The starting design was a 126-residue nanobody directed against a RimJ/RimL family protein N-acetyltransferase from Microbacteriaceae. All structures and changes in binding described here were predictions, not measurements.

Target sequence: MAVPFRGRGLLTEAAHAVVEFGFDSAPAGLGLVRIEWHAYAGNVASARVARRVGFHFEGTLRLGAAGRNGREDDWVAGMLVGDREKSPAWSILP

Starting nanobody sequence: QVQLQESGGGLVAAGGSLRLSCAASGNGAIPIISGWYRQAPGKERELVASITVGGSTNYADSVKGRFTISRDNAKNTVYLAMASLKPEDTAVYYCAADVVDDSGRLTLRLDDFDYWGQGTQVTVSS

This is the structural model for those sequences.
């Protein structure tokens, strides 16, 4: 990777492995067709990992999550089995 | 619902070893990414090792070759074996996890975890 060390996430590598496990056929994996990412709105660090993994941003659910201090906006992205495209630009990220 | 409990911390001389445990309990949740984080005084929390339900592991460069993360699925427990400890490894160690939810969907939160342990202190003396 040509970027500085801080641009390489341990979570990015773990997420790739879990996504592969989720999509792989049984019994090696779960045979899923869709995997989701969610985060409380504002968690840009999590969003950057999800984009790097290949999730496609799908939107913000208004007060869609139960947070520690009440309901919070929920960021949602998805990945489908067979996705070949680079992630589109994410409106919540530069 | 899901609770994570760390254990195994303590005081150890430089060059020594410790083994941390993170036991998961709770209704219907299965950890699919588990991580060990550490936070030294005055510093930000950093991820040092991760392991997935499938057994894939990743390590921070600062601990590669010295720390080993592993899991026992039957006990829902994740371990961090720490060897060749250095004073700079002194920190509170936390475990955190993403889990499969009770609907059977695979949802990742990635650095936005709701499930954290309370922490266990590791102190490495010179």
């Amino acid at each position: 990777m040509a970027v500085p060390f801080r641009g390489r996430g341990l979570l990015t590598e773990a997420a790739h492995a879990v996504v592969e496990f989720g999509f792989d056929s049984a019994p090696a994996g779960l045979g899923l067709v869709r995997i989701e990412w969610h985060a409380y709105a504002g968690n840009v660090a999590s969003a950057r990992v999800a984009r790097r993994v290949g999730f496609h941003f799908e939107g913000t659910l208004r007060l869609g999550a139960a947070g520690r201090n009440g309901r919070e906006d929920d960021w949602v992205a998805g990945m489908l089995v067979g996705d070949r495209e680079k992630s589109p630009a994410w409106s919540i990220l530069p | 619902q899901v609770q994570l409990q760390e254990s195994g911390g303590g005081l150890v001389a430089a060059g020594g070893s410790l083994r941390l445990s993170c036991a998961a309990s709770g209704n219907g949740a299965i950890p699919i990414i588990s991580g060990w984080y550490r936070q030294a005084p005055g510093k930000e929390r950093e991820l040092v090792a991760s392991i997935t339900v499938g057994g894939s592991t990743n390590y921070a460069d600062s601990v590669k070759g010295r720390f080993t993360i592993s899991r026992d699925n039957a006990k829902n427990t994740v371990y961090l074996a720490m060897a060749s400890l250095k004073p700079e490894d002194t920190a509170v160690y936390y475990c955190a996890a993403d889990v499969v939810d009770d609907s059977g969907r695979l949802t990742l939160r990635l650095d936005d975890f709701d499930y954290w342990g309370q922490g266990t202190q590791v102190t490495v003396s010179s």

Residues were numbered sequentially along each chain, not by an antibody scheme. CDR3 supplied most of the interface. Its Leu106 and Leu108 formed backbone hydrogen bonds with a target strand at Glu36 and His38, while their side chains and that of Leu110 rested on hydrophobic target residues. Further along CDR3, Asp111, Asp112 and Asp114 made hydrogen bonds around the target's Tyr40 and Asn43. CDR1 and CDR2 lay against a target helix bearing Ala14, Val18 and Phe21. The starting design served as the first lead.

The first trial put isoleucine in place of Thr107 in CDR3, and the target was predicted to be engaged about as well as by the current lead. Both side chains lay against the target's His38, so replacing a hydroxyl with hydrocarbon found no new partner. Gains elsewhere, including a salt bridge from binder Arg109 to target Asp74, came with losses, including a hydrogen bond from binder Leu110 to target Ser46. The edit was not kept.

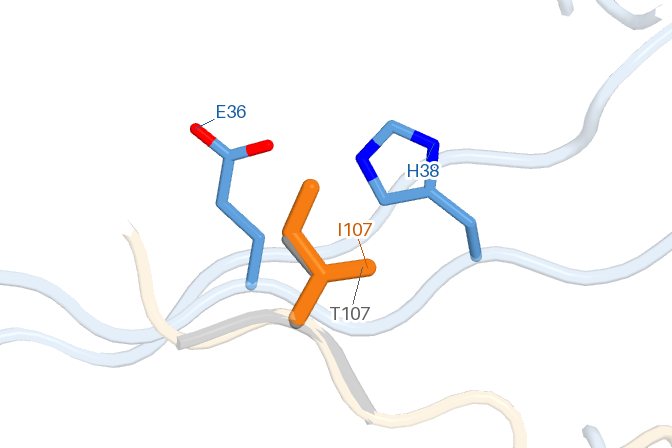
Isoleucine in place of Thr107 near target Glu36 and His38, with the old side chain in gray, the new one in orange and target residues in blue. These views use one predicted model apiece and draw its polar contacts as dashes; the text follows the consensus of the predictions, so the two can differ.

The mutant with arginine in place of Leu106 was expected to bind far less avidly than the current lead. The leucine had sat among the target's Val18, Leu32 and Ile35 while its backbone paired with Glu36. The arginine variant could not be placed reliably, probably because this nonpolar patch offered nothing to compensate a buried charge.

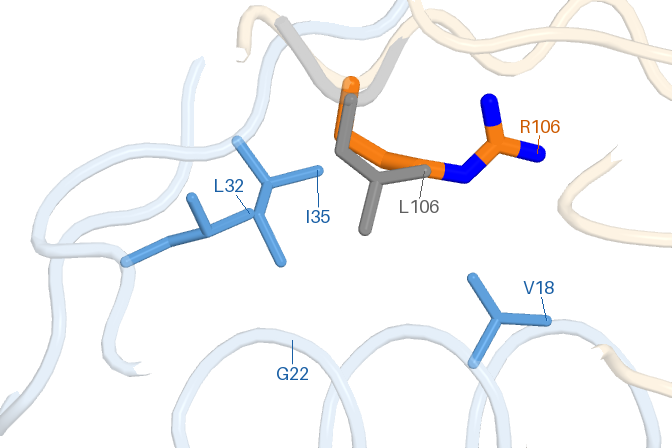
Arginine in place of Leu106, with target Val18, Gly22, Leu32 and Ile35.

With phenylalanine in place of Tyr59 in CDR2, predicted binding was about the same as for the current lead. Either ring only grazed the target's Leu10, suggesting that the hydroxyl contributed little. A salt bridge appeared between binder Glu46 and target Arg6 without evident benefit, and the tyrosine was retained.

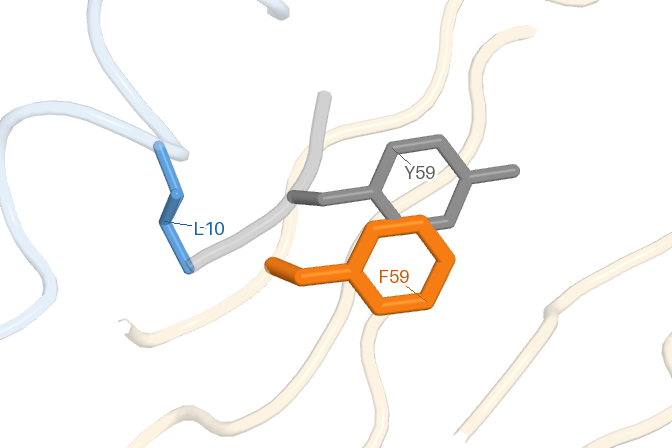
Phenylalanine in place of Tyr59, with target Leu10.

With phenylalanine in place of Leu108, the target was engaged less well in the model than by the current lead. The ring preserved the leucine's contacts with target Val18 and Phe55, added Trp37, and left the backbone pairing intact. However, binder Leu110 lost contact with target Ala50, and binder Asp112 lost both its contact with Ala39 and its hydrogen bond to the Tyr40 backbone. Although the Arg109 salt bridge formed, the extra bulk appeared to unseat the neighboring part of CDR3.

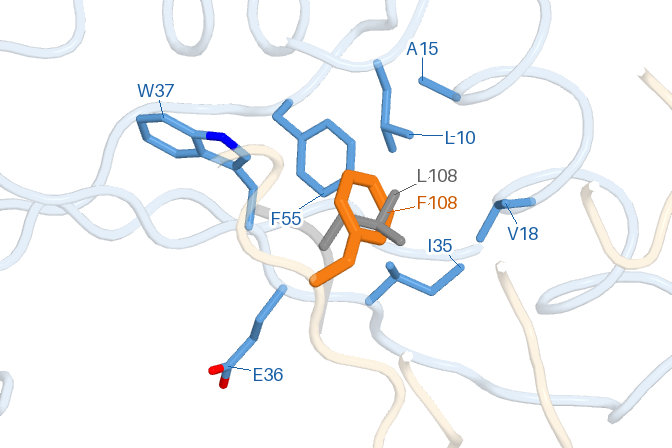
Phenylalanine in place of Leu108, with target residues including Val18, Trp37 and Phe55.

The mutant carrying lysine in place of Thr52 in CDR2 was predicted to bind much less avidly than the current lead. The threonine had fitted against Ala14 and Val18 on the target helix. No dependable binding geometry emerged for the lysine, whose length and charge were presumably ill suited to that close, nonpolar contact.

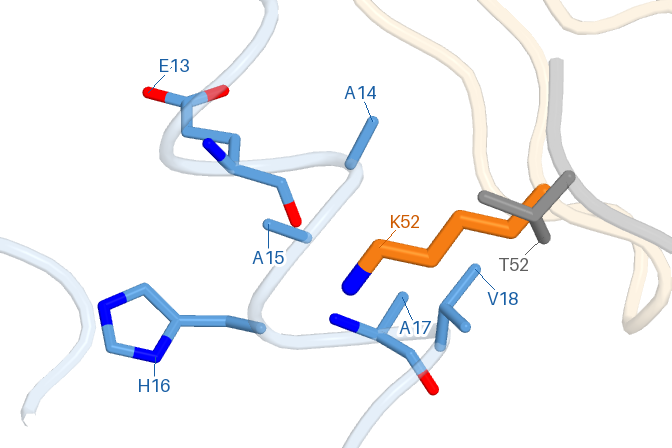
Lysine in place of Thr52, laid onto the earlier design's pose, with target Glu13 through Val18.

With tyrosine in place of Leu108, computed binding was weaker than for the current lead. The model no longer settled on a pose, so the new contacts could not be assessed. Tyrosine brought the bulk of phenylalanine plus a hydroxyl, which was probably hard to satisfy near the target's Val18 and Phe55.

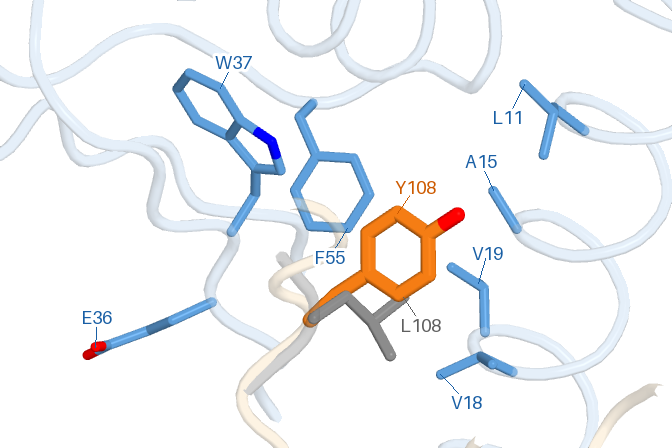
Tyrosine in place of Leu108, with target residues including Ala15, Val18, Trp37 and Phe55.

Serine in place of Phe113 in CDR3 left the target less well engaged, by prediction, than it was by the current lead. The phenylalanine had covered the target's Leu11, and without it the placement of the nanobody became uncertain. A small polar side chain was unlikely to replace that hydrophobic contact, and the ring may also have supported the shape of the loop.

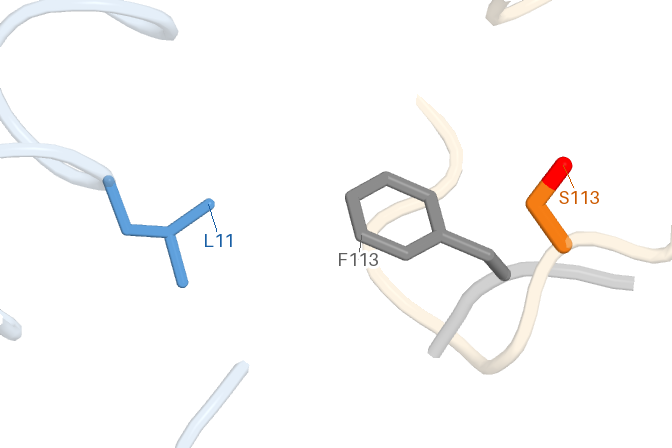
Serine in place of Phe113, with target Leu11.

The mutant with histidine in place of Leu108 was expected to bind far less avidly than the current lead, and it yielded no trustworthy pose. Burying a polar imidazole where leucine had met the target's Val18 and Phe55 would probably cost hydrogen bonds to water with little in return. All three rings tried at this position had thus fallen short of leucine.

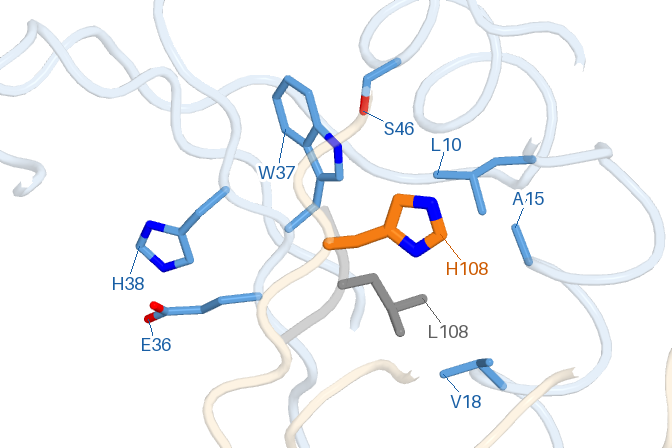
Histidine in place of Leu108, with target residues including Ala15, Val18, Trp37 and His38.

With serine in place of Asp112 in CDR3, modelled binding was weaker than for the current lead. The aspartate had rested against the target's Ala39 and Asn43 and made hydrogen bonds to Asn43 and the Tyr40 backbone. The variant's position on the target was unresolved, but the shorter, uncharged serine probably could not bridge both partners.

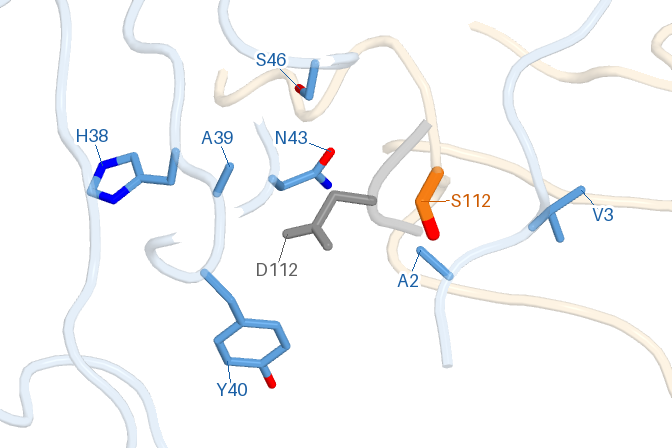
Serine in place of Asp112, with target residues including Ala39, Tyr40 and Asn43.

With valine in place of Gly54 in CDR2, the target was predicted to be engaged far better than by the current lead. Glycine had made no consistent contact, whereas valine lay against the target's Phe21, already touched by the neighboring binder Val53. Covering more of this aromatic ring with a compact hydrophobic group was the likely source of the gain. Binder Arg109 also formed its salt bridge with target Asp74, while binder Leu110 lost its contacts with Ser46 and Ala50. The Val54 variant became the current lead.

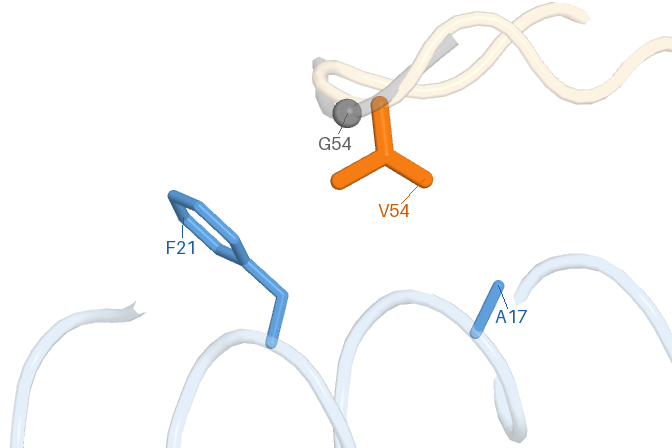
Valine in place of Gly54, with target Ala17 and Phe21.

On the Val54 background, the mutant with serine in place of Asp112 was expected to bind less avidly than the current lead. Here the aspartate had contacted the target's Ala39, Tyr40 and Asn43 and made the same two hydrogen bonds as before. Serine merely brushed Asn43 and made neither bond, supporting the earlier inference about its reach.

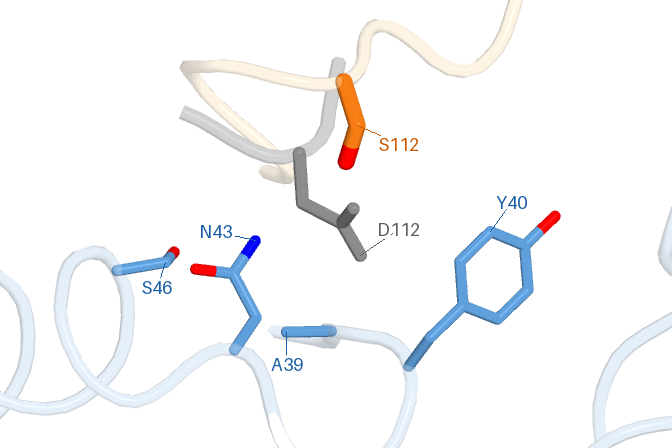
Serine in place of Asp112 in the Val54 design, with target Ala39, Tyr40, Asn43 and Ser46.

With phenylalanine in place of Leu108 on this background, predicted binding was much weaker than for the current lead. The ring kept the backbone pairing and the contacts with target Val18 and Phe55, and it also reached Ala15, Val19 and Ile35. These contacts did not explain the loss, although crowding between helix and strand was a possibility. Touching more residues evidently did not guarantee a better fit.

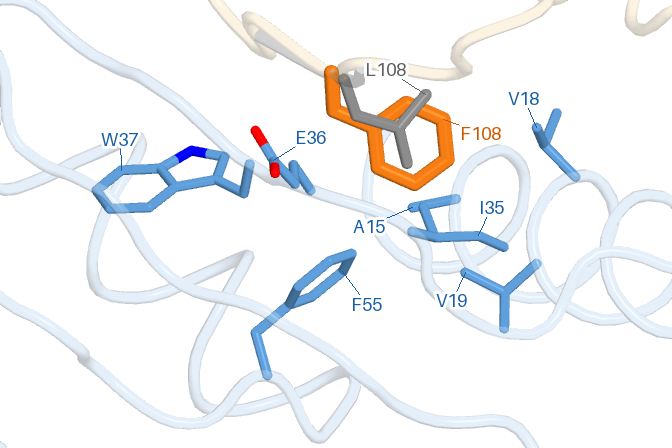
Phenylalanine in place of Leu108 in the Val54 design, with target residues including Ala15, Val18, Val19, Ile35 and Phe55.

With glycine in place of Asp112, the modelled nanobody engaged the target less well than the current lead did. Removing the side chain abolished all persistent contact at this position, including the hydrogen bonds to target Tyr40 and Asn43. Together with the serine results, this suggested that the carboxylate helped to secure this end of CDR3.

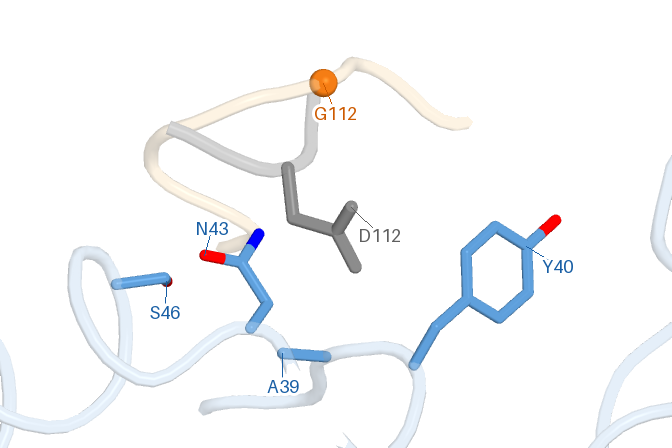
Glycine in place of Asp112, with target Ala39, Tyr40, Asn43 and Ser46.

The mutant with tryptophan in place of Tyr59 was predicted to bind less avidly than the current lead. The tyrosine's marginal contact with target Leu10 disappeared, and the indole found no replacement. So small a loss hardly accounted for the outcome, particularly as phenylalanine had been tolerated, and the larger ring may instead have disturbed the nanobody locally.

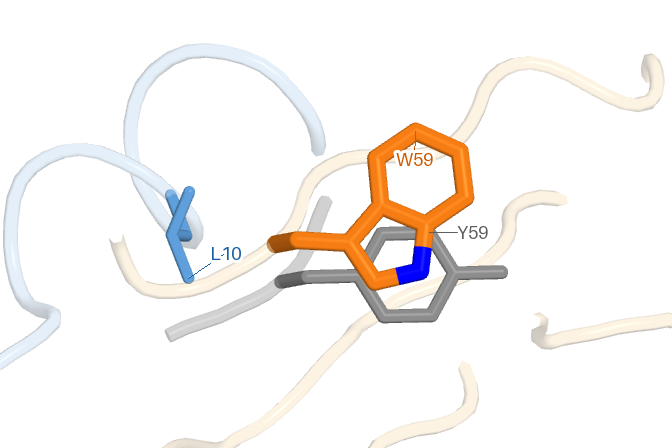
Tryptophan in place of Tyr59, with target Leu10.

With tyrosine in place of Leu108 on the Val54 background, computed binding was far weaker than for the current lead. Once again the model could not position the variant with confidence. The added CDR2 contact apparently did not offset a bulky, partly polar ring in the space that leucine had filled beside target Val18 and Phe55.

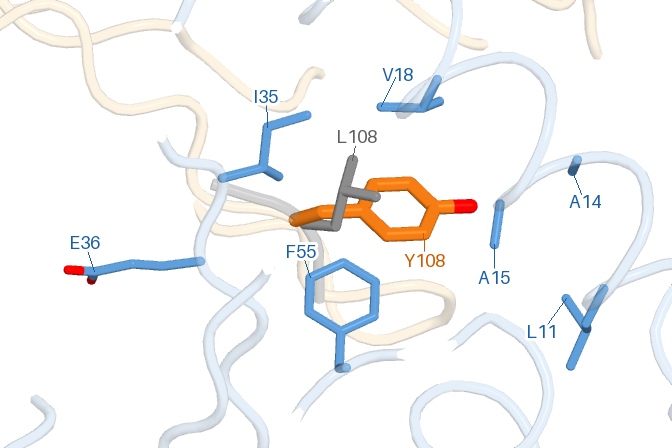
Tyrosine in place of Leu108 in the Val54 design, with target residues including Ala15, Val18, Ile35 and Phe55.

With isoleucine in place of Thr107 on the Val54 background, the target was predicted to be engaged better than by the current lead. Threonine had touched only the target's His38, whereas isoleucine lay against both Glu36 and His38. Its β-branched side chain suited strand geometry and offered more nonpolar surface. The pose also shifted, taking binder Thr52 away from target Ala14 and bringing binder Arg45 near the like-charged target Arg68. Because the same edit had been neutral in the starting design, its benefit seemed to depend on Val54 or on the altered pose. It was carried forward.

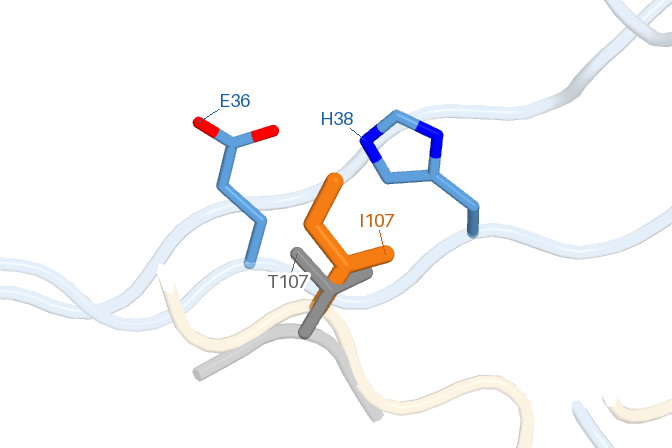
Isoleucine in place of Thr107 in the Val54 design, with target Glu36 and His38.

The best design overall combined valine in place of Gly54 with isoleucine in place of Thr107. It was predicted to bind far better than the starting design, with a confidently modelled interface.

Final nanobody sequence: QVQLQESGGGLVAAGGSLRLSCAASGNGAIPIISGWYRQAPGKERELVASITVVGSTNYADSVKGRFTISRDNAKNTVYLAMASLKPEDTAVYYCAADVVDDSGRLILRLDDFDYWGQGTQVTVSS

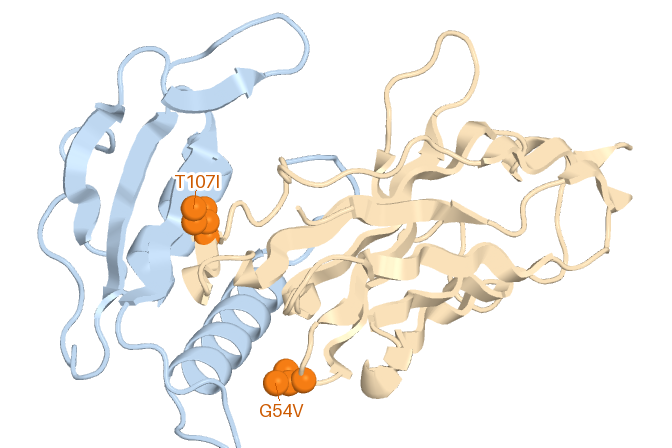
The whole final complex, with the target in pale blue, the nanobody in pale orange and the side chains that differ from the start as orange spheres.

Overall, the predictions favored a CDR3 that paired its backbone with the target's Glu36 and His38 and presented aliphatic side chains on both sides of that pairing. Leucines at binder positions 106 and 108 occupied the surface formed by target Val18, Leu32 and Ile35, and isoleucine at 107 covered the strand once Val54 was present. In CDR2, compact side chains suited the target helix, with Thr52 on Val18 and valines at 53 and 54 on Phe21. Binder Leu110 on target Trp37 and Val49, and salt bridges from binder Arg105 and Arg109 to target Glu36 and Asp74, completed the core of the final interface but were not tested by edits.

The predictions also favored keeping the binder's Asp112 near target Tyr40 and retaining Phe113, although the hydrogen bonds of the former and the Leu11 contact of the latter were absent from the final pose. They disfavored long, positively charged side chains at binder positions 52 and 106, aromatic rings at 108, tryptophan at 59, and small replacements at 112 or 113.